The target was a response regulator from a Bacteroidota bacterium, possibly a single domain of the protein.

Target sequence: MKIMIVDDNAGMREMIRDIACRTSDEVVECSDGGTAVTEFGRFRPDTVLMDIEMKGMDGFTAAGHITNIDPAARIIFVTSHNTSAFRTKAKLLHVTGFVCKDRLSDLLTLLERTPSSTPSSEEERS

Starting nanobody, numbered sequentially like the target: QVQLQESGGGLVQAGGSLRLSCAASGSISSNDIMGWYRQAPGKEREFVAAILGEDTTVYADSVKGRFTISRDNAKNTVYLQMNSLKPEDTAVYYCAVFELGKYSSRYWGQGTQVTVSS

The predicted pose of the binder on its target:
């Protein structure tokens, strides 16, 4: 999978990469929204993991620009702030998901890090 | 500030097992992420495993099915059970805590050597 991680905190970007990305994934990291918009067209990620509160261009503005470039873009917000206002804005942008940084395990579900079909038996359950 | 101390490293034959421990001092939340990284000589540090909150675990592809991470919140301790060890698992293993919050921070231990002989 091609994944773009956008967050102005380098430690947070590295953590998201470590827990959510596999060795087979191609990953690009951006530290701001403006760079993310520019790199989106060049990298053509399958998924964008986007922080909201960033200096300069915030994640809502960046997501708007990316969606104008590609209305089918998969954007998952990953943010420290879980307010009703932020969730409402995310819904208006029709983004793929909204994840709080204090519950990063939800990101694993949204990235489909389990088998897409569960044949079975074994695991499947588990 | 969080301080981390690893233990349990050593020399083991291929196919053997080791259990690493990492005790955290200072204030950590049950929501903080605890994990393990490793660095072989001449290579970049690589992710091994993490535990998110109480029960969600993530593993690097190279260790899935062989390593198990667990956490004892009462002792502020994270463990790495390493089974079916291979020579390529030889590295210095580092404990890490990612303190979640407004200014998220990562803390590192000093490392413990694991050597797997063929």

All structures and binding changes came from computational prediction, and none was measured in the laboratory.

The first trial combined Gly53Asp and Thr56Val in the binder's CDR2. Gly53 had no consistent target contact, while Thr56 rested against the target's Ser105. Together, the swaps were expected to enhance affinity greatly, and the variant became the parent sequence. Asp53 lay against target Arg103 and hydrogen-bonded to Ser105 and the backbone of Leu104 and Ser105. Val56 reached target Pro115 as well as Ser105, and the binder's Glu54 gained a salt bridge to Arg103. A carboxylate suits backbone amides near a basic residue and may have anchored the loop, although neither swap was tested alone.

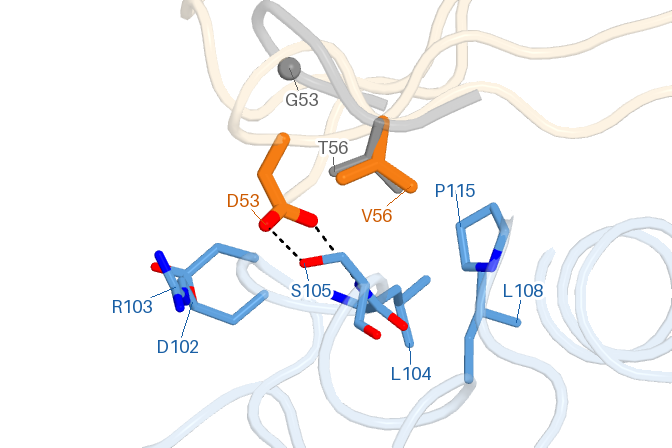
Gly53Asp and Thr56Val near target Arg103, Leu104, Ser105 and Pro115, with old side chains in gray, new ones in orange and target residues in blue. Only one of the repeated predictions is pictured each time, with dashes for its possible hydrogen bonds; the text follows the consensus of the predictions, so the two can differ.

The second trial introduced Leu52Phe and Glu54Gln in CDR2 and Leu100Tyr in CDR3. Leu52 contacted the target's Ile19, Leu104 and Ser105, Glu54 paired with its Arg103, and Leu100 grazed its Met12, Lys101 and Asp102. The combination was predicted to impair binding and was dropped. Phe52 kept the same partners and Tyr100 fitted more closely against its own, but neutral Gln54 had no steady contact. Losing the salt bridge may have outweighed the added packing.

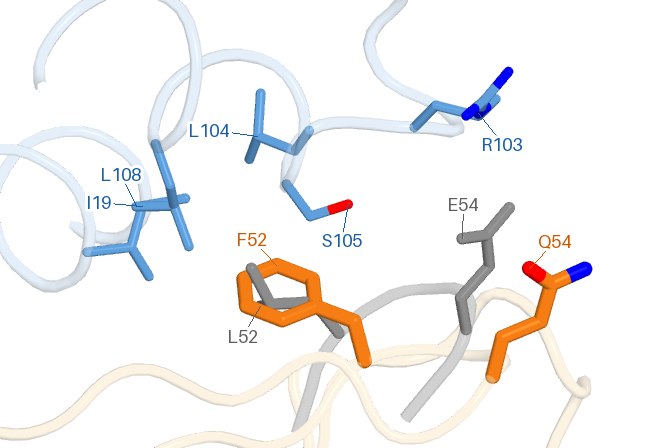
Leu52Phe and Glu54Gln beside target Ile19, Arg103, Leu104 and Ser105.

In the third trial, Ile33Val shortened a CDR1 side chain that sat against the target's helical Met15. This swap was expected to reduce affinity sharply, so the parent sequence stood. Val33 still touched Met15, and the contacts did not explain so large an effect from one methyl group.

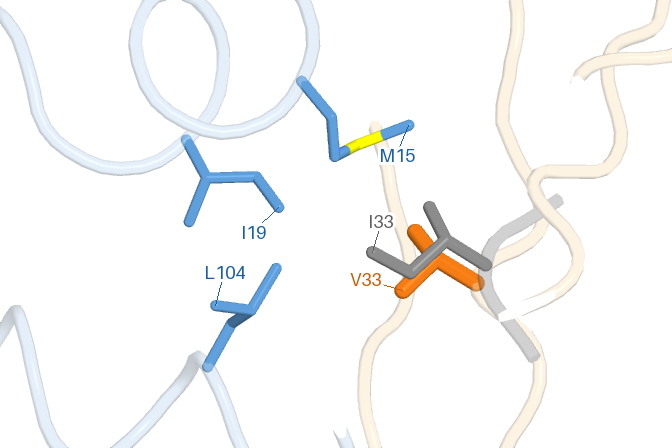
Ile33Val with target Met15, Ile19 and Leu104.

The fourth trial joined Ile33Phe, Glu54Val and Arg106Asn. Ile33 contacted target Met15, while Glu54 and the CDR3 residue Arg106 formed salt bridges with target Arg103 and Glu14, respectively. Binding was predicted to be severely impaired, and the swaps were discarded. Phe33 reached Ile19 in addition to Met15, but Val54 only brushed Ser105 and Asn106 only brushed Gly11. The binder's Phe98 also lost contact with Met12. Removing both ion pairs with little packing in return was a plausible cause, as was crowding by the new ring.

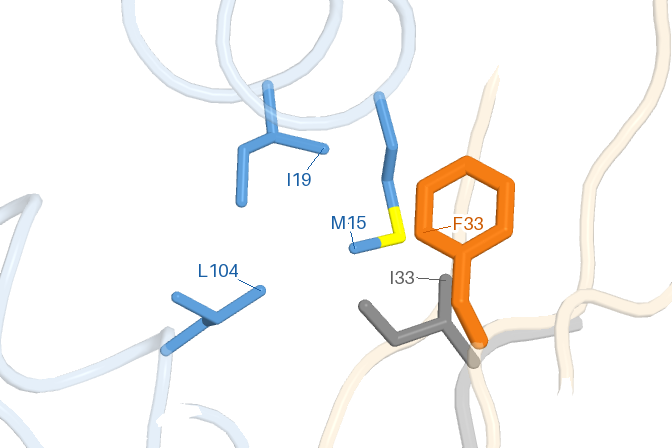
Ile33Phe with target Met15, Ile19 and Leu104.

The fifth trial paired Asn31Gln in CDR1 with Val58Gln in CDR2. Asn31 lightly touched the target's Asp102, and Val58 lay against its Ile19. The pair was expected to reduce affinity and was not kept. Gln31 remained peripheral, while Gln58 stayed on Ile19 and hydrogen-bonded to the backbone of Ile19 and Arg113. However, the binder's Val56 left Pro115, and its Ser104 lost a hydrogen bond to Asn9. The new bonds may not have repaid these losses and the cost of burying a polar amide.

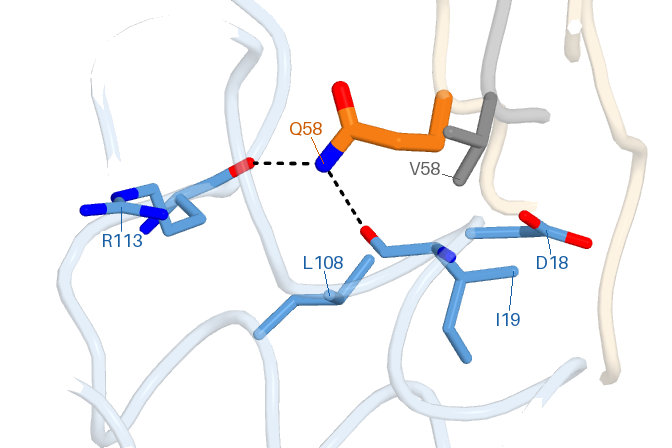
Val58Gln among target Asp18, Ile19, Leu108 and Arg113.

The sixth trial tested Ser104Tyr in CDR3, where the serine made a backbone hydrogen bond to the target's Asn9. Predicted affinity hardly moved, and the parent sequence was retained. Tyr104 settled against target Met12 and Lys101, but the Asn9 bond disappeared, as did a salt bridge from framework Arg45 to target Glu14. The gains and losses may have cancelled.

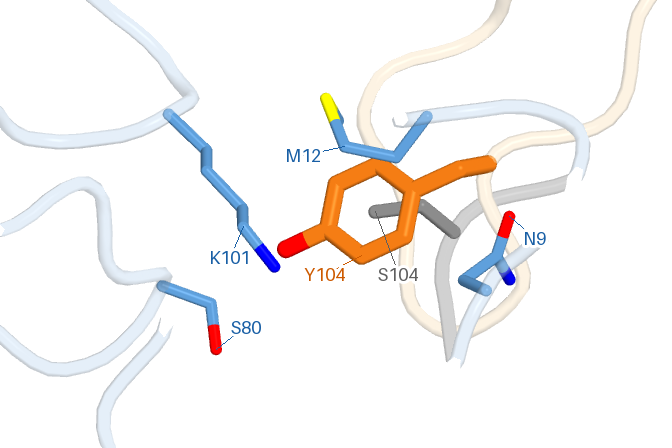
Ser104Tyr near target Asn9, Met12, Ser80 and Lys101.

In the seventh trial, Glu54Asp shortened the acidic side chain paired with the target's Arg103. The swap was predicted to leave binding essentially unchanged and was not adopted. Asp54 preserved the salt bridge, suggesting that charge mattered more than length here.

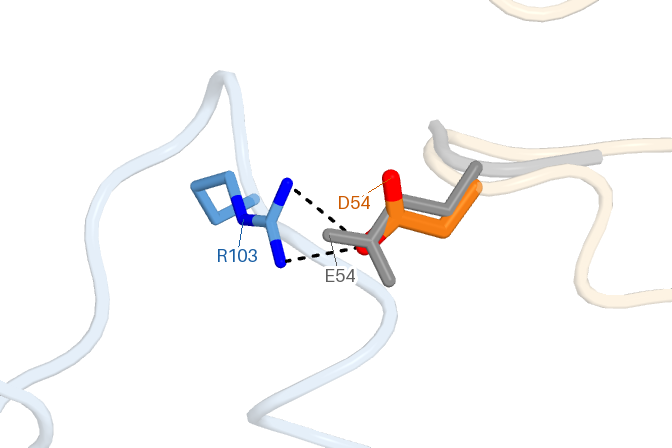
Glu54Asp and target Arg103.

The eighth trial made Asn31Leu, Ala50Ser and Ser104Gly, one in each CDR. Asn31 and Ala50 had marginal contacts with target Asp102 and Ile19, respectively, and Ser104 bonded through backbone to target Asn9. These swaps were expected to reduce affinity greatly and were rejected. The variant could not be placed reliably on the target, so its contacts offered no explanation.

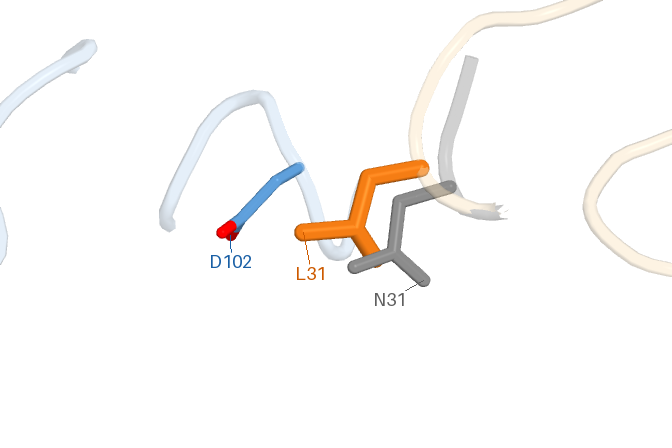
Asn31Leu near target Asp102, with the variant laid onto the parent sequence's pose.

The ninth trial combined Ile33Leu, Asp53Glu and Leu100Asp. Ile33 rested on target Met15, Asp53 engaged the target segment from Arg103 to Ser105, and Leu100 skimmed Met12, Lys101 and Asp102. A large impairment of binding was predicted, and the parent sequence remained. The nanobody took a different pose, with Leu33 against Gly11, Met12 and Met15, and both Glu53 and Asp100 hydrogen-bonded to Asn9. The longer Glu53 may have fitted the aspartate's site poorly, or Asp100 may have been repelled by target Asp102.

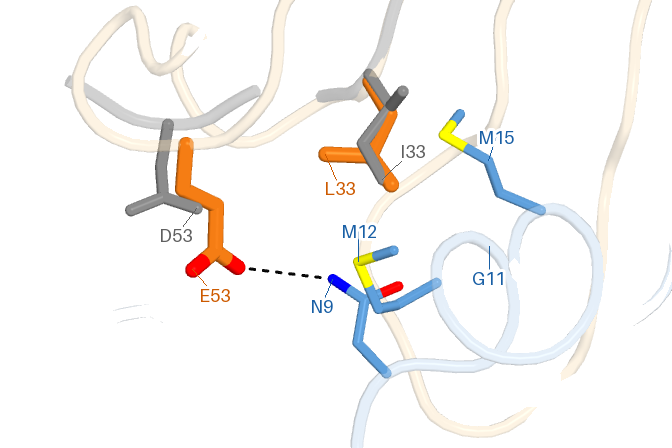
Asp53Glu and Ile33Leu near target Asn9, Gly11, Met12 and Met15, with the old binder laid onto the new pose.

In the tenth trial, Leu52Gln placed an amide where leucine had contacted the target's Ile19, Leu104 and Ser105. Affinity was expected to stay about the same, and the swap was set aside. The pose shifted, with Gln52 touching target Asp102 and Leu104 and hydrogen-bonding to the backbone of Lys101 and Leu104. The binder's Asp53 lost its backbone hydrogen bonds and its packing against Arg103, so one polar network appeared to substitute for another.

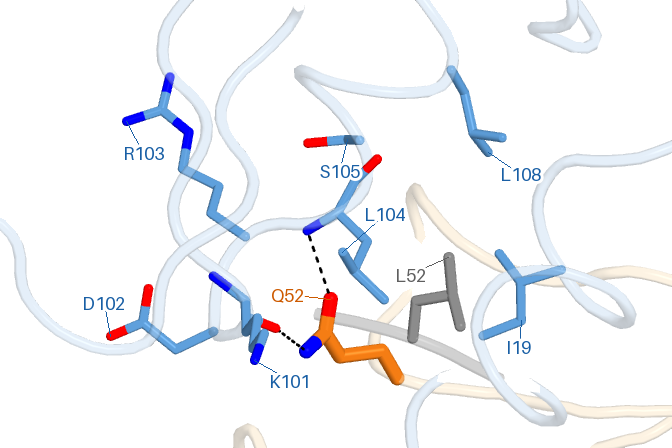
Leu52Gln among target Ile19 and Lys101 through Ser105.

The eleventh trial tested Arg106Phe, replacing a CDR3 residue that lay along the target's Glu14 and formed a salt bridge with it. This swap was predicted to improve binding and entered the parent sequence. Phe106 covered Gly11, Glu14 and Met15 on the target helix. Glycine leaves a flat patch that a ring can approach closely, and covering it and the neighboring methionine was probably worth more than the ion pair.

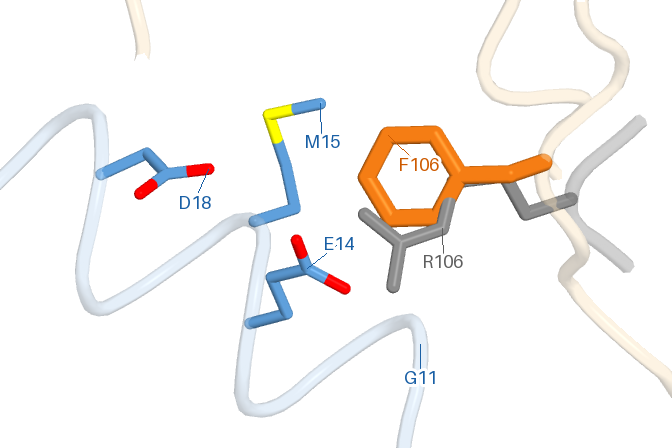
Arg106Phe with target Gly11, Glu14, Met15 and Asp18.

The twelfth trial introduced Val58Tyr in CDR2, with Phe98Tyr and Gly101Arg in CDR3. Val58 contacted target Ile19, Phe98 covered Gly11, Met12 and Met15, and Gly101 was in slight contact with Ser80. A steep reduction in affinity was expected, and none of the swaps was kept. No dependable pose emerged. All three enlarged a side chain, so crowding was possible, but the cause could not be assigned.

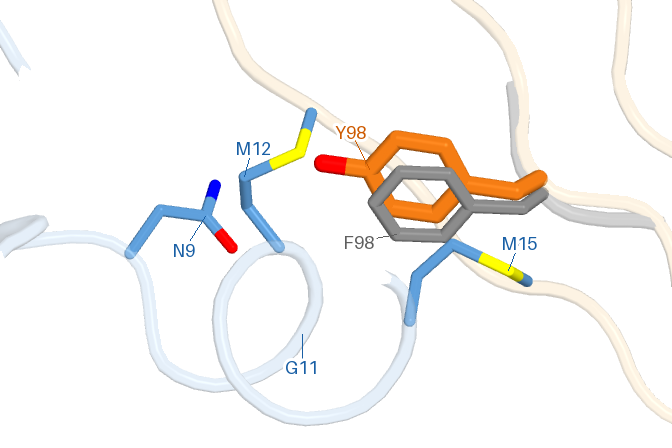
Phe98Tyr near target Gly11, Met12 and Met15, with the variant laid onto the parent sequence's pose.

In the thirteenth trial, Tyr103Arg altered a CDR3 residue that only grazed the target's Asn9. No appreciable change in binding was predicted, and the parent sequence stood. The new arginine touched Asn9 just as lightly, consistent with a position at the edge of the interface.

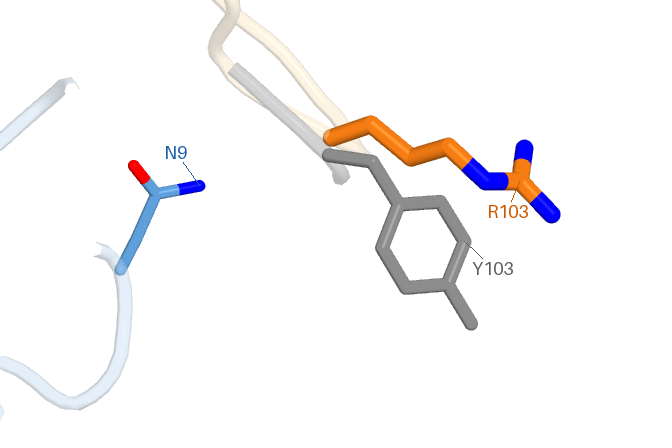
Tyr103Arg and target Asn9.

The fourteenth trial combined Ile33Val, Leu100Thr and Ser104Tyr. In the parent sequence, Ile33 contacted target Met15, Leu100 now lay against Lys101, and Ser104 made its backbone bond to Asn9. The set was expected to enhance affinity, and all three swaps were carried forward. Val33 stayed on Met15, Thr100 met Asp102, and Tyr104 rested against Ser80 and Lys101 while keeping the Asn9 bond. Individually, Ile33Val had been predicted to impair binding sharply and Ser104Tyr to change little. Their effects therefore seemed to depend on context, perhaps on Thr100 or the recently added Phe106, which shared Met15 with Val33.

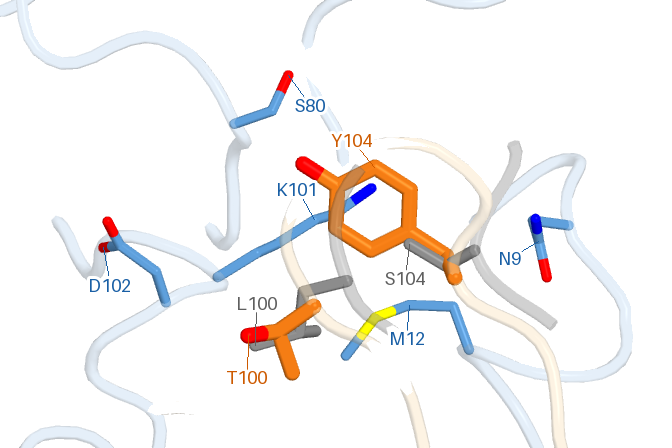
Ser104Tyr and Leu100Thr near target Asn9, Ser80, Lys101 and Asp102.

The fifteenth trial paired Leu52Arg with Phe98Leu. Leu52 contacted the target's Ile19, Leu104 and Ser105, and Phe98 covered its Gly11, Met12 and Met15. The swaps were predicted to impair binding severely and were discarded. The model found no trustworthy pose. A positive charge near target Arg103, or the loss of the ring over the helix, could have been responsible.

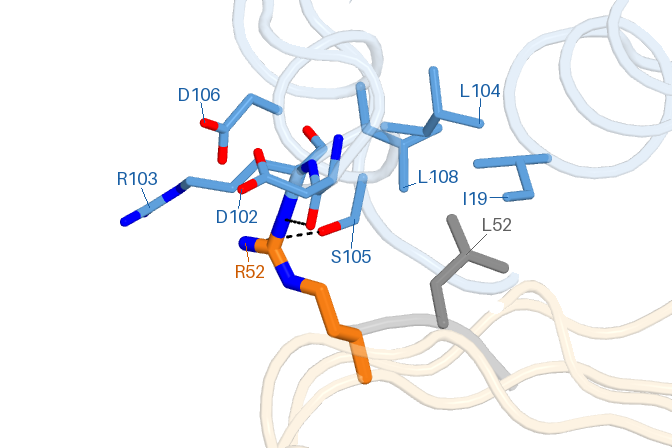
Leu52Arg near target Ile19, Arg103, Leu104 and Ser105.

The best design came from the fourteenth trial and carried Ile33Val, Gly53Asp, Thr56Val, Leu100Thr, Ser104Tyr and Arg106Phe. Its interface was modelled with confidence, and it was expected to have much higher affinity than the starting nanobody.

Final sequence: QVQLQESGGGLVQAGGSLRLSCAASGSISSNDVMGWYRQAPGKEREFVAAILDEDVTVYADSVKGRFTISRDNAKNTVYLQMNSLKPEDTAVYYCAVFETGKYYSFYWGQGTQVTVSS

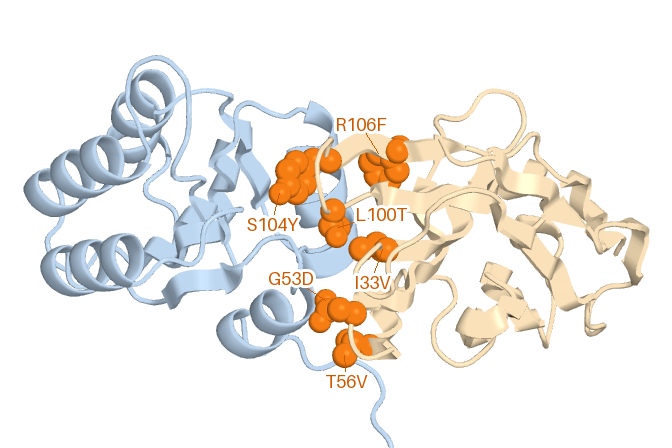
The final complex, with the target in pale blue, the binder in pale orange and side chains that differ from the start as orange spheres.

Overall, the predictions favored nonpolar coverage of the target helix around Gly11, Met12 and Met15, supplied by the binder's Phe98, Phe106 and a compact aliphatic residue at 33. Framework Tyr37 and Phe47 met target Asp18, while Arg45 paired with Glu14 and Asp61 bonded to Thr23. In CDR2, the favored arrangement had Asp53 hydrogen-bonded to target Leu104 and Ser105, flanked by Leu52, Val56 and Val58 against Ile19, Leu104, Ser105 and Pro115. Either acid served at position 54, although its salt bridge to Arg103 was not among the final design's contacts. In CDR3, Thr100 and Tyr104 suited the target loops bearing Asn9, Ser80, Lys101 and Asp102.

The predictions disfavored variants that replaced Phe98 or Val58, lengthened Asp53, removed the charge at 54 or put arginine at 52. Each of these was tested only alongside other swaps, so they are tentative things to avoid, as is shortening Ile33 without the accompanying CDR3 changes.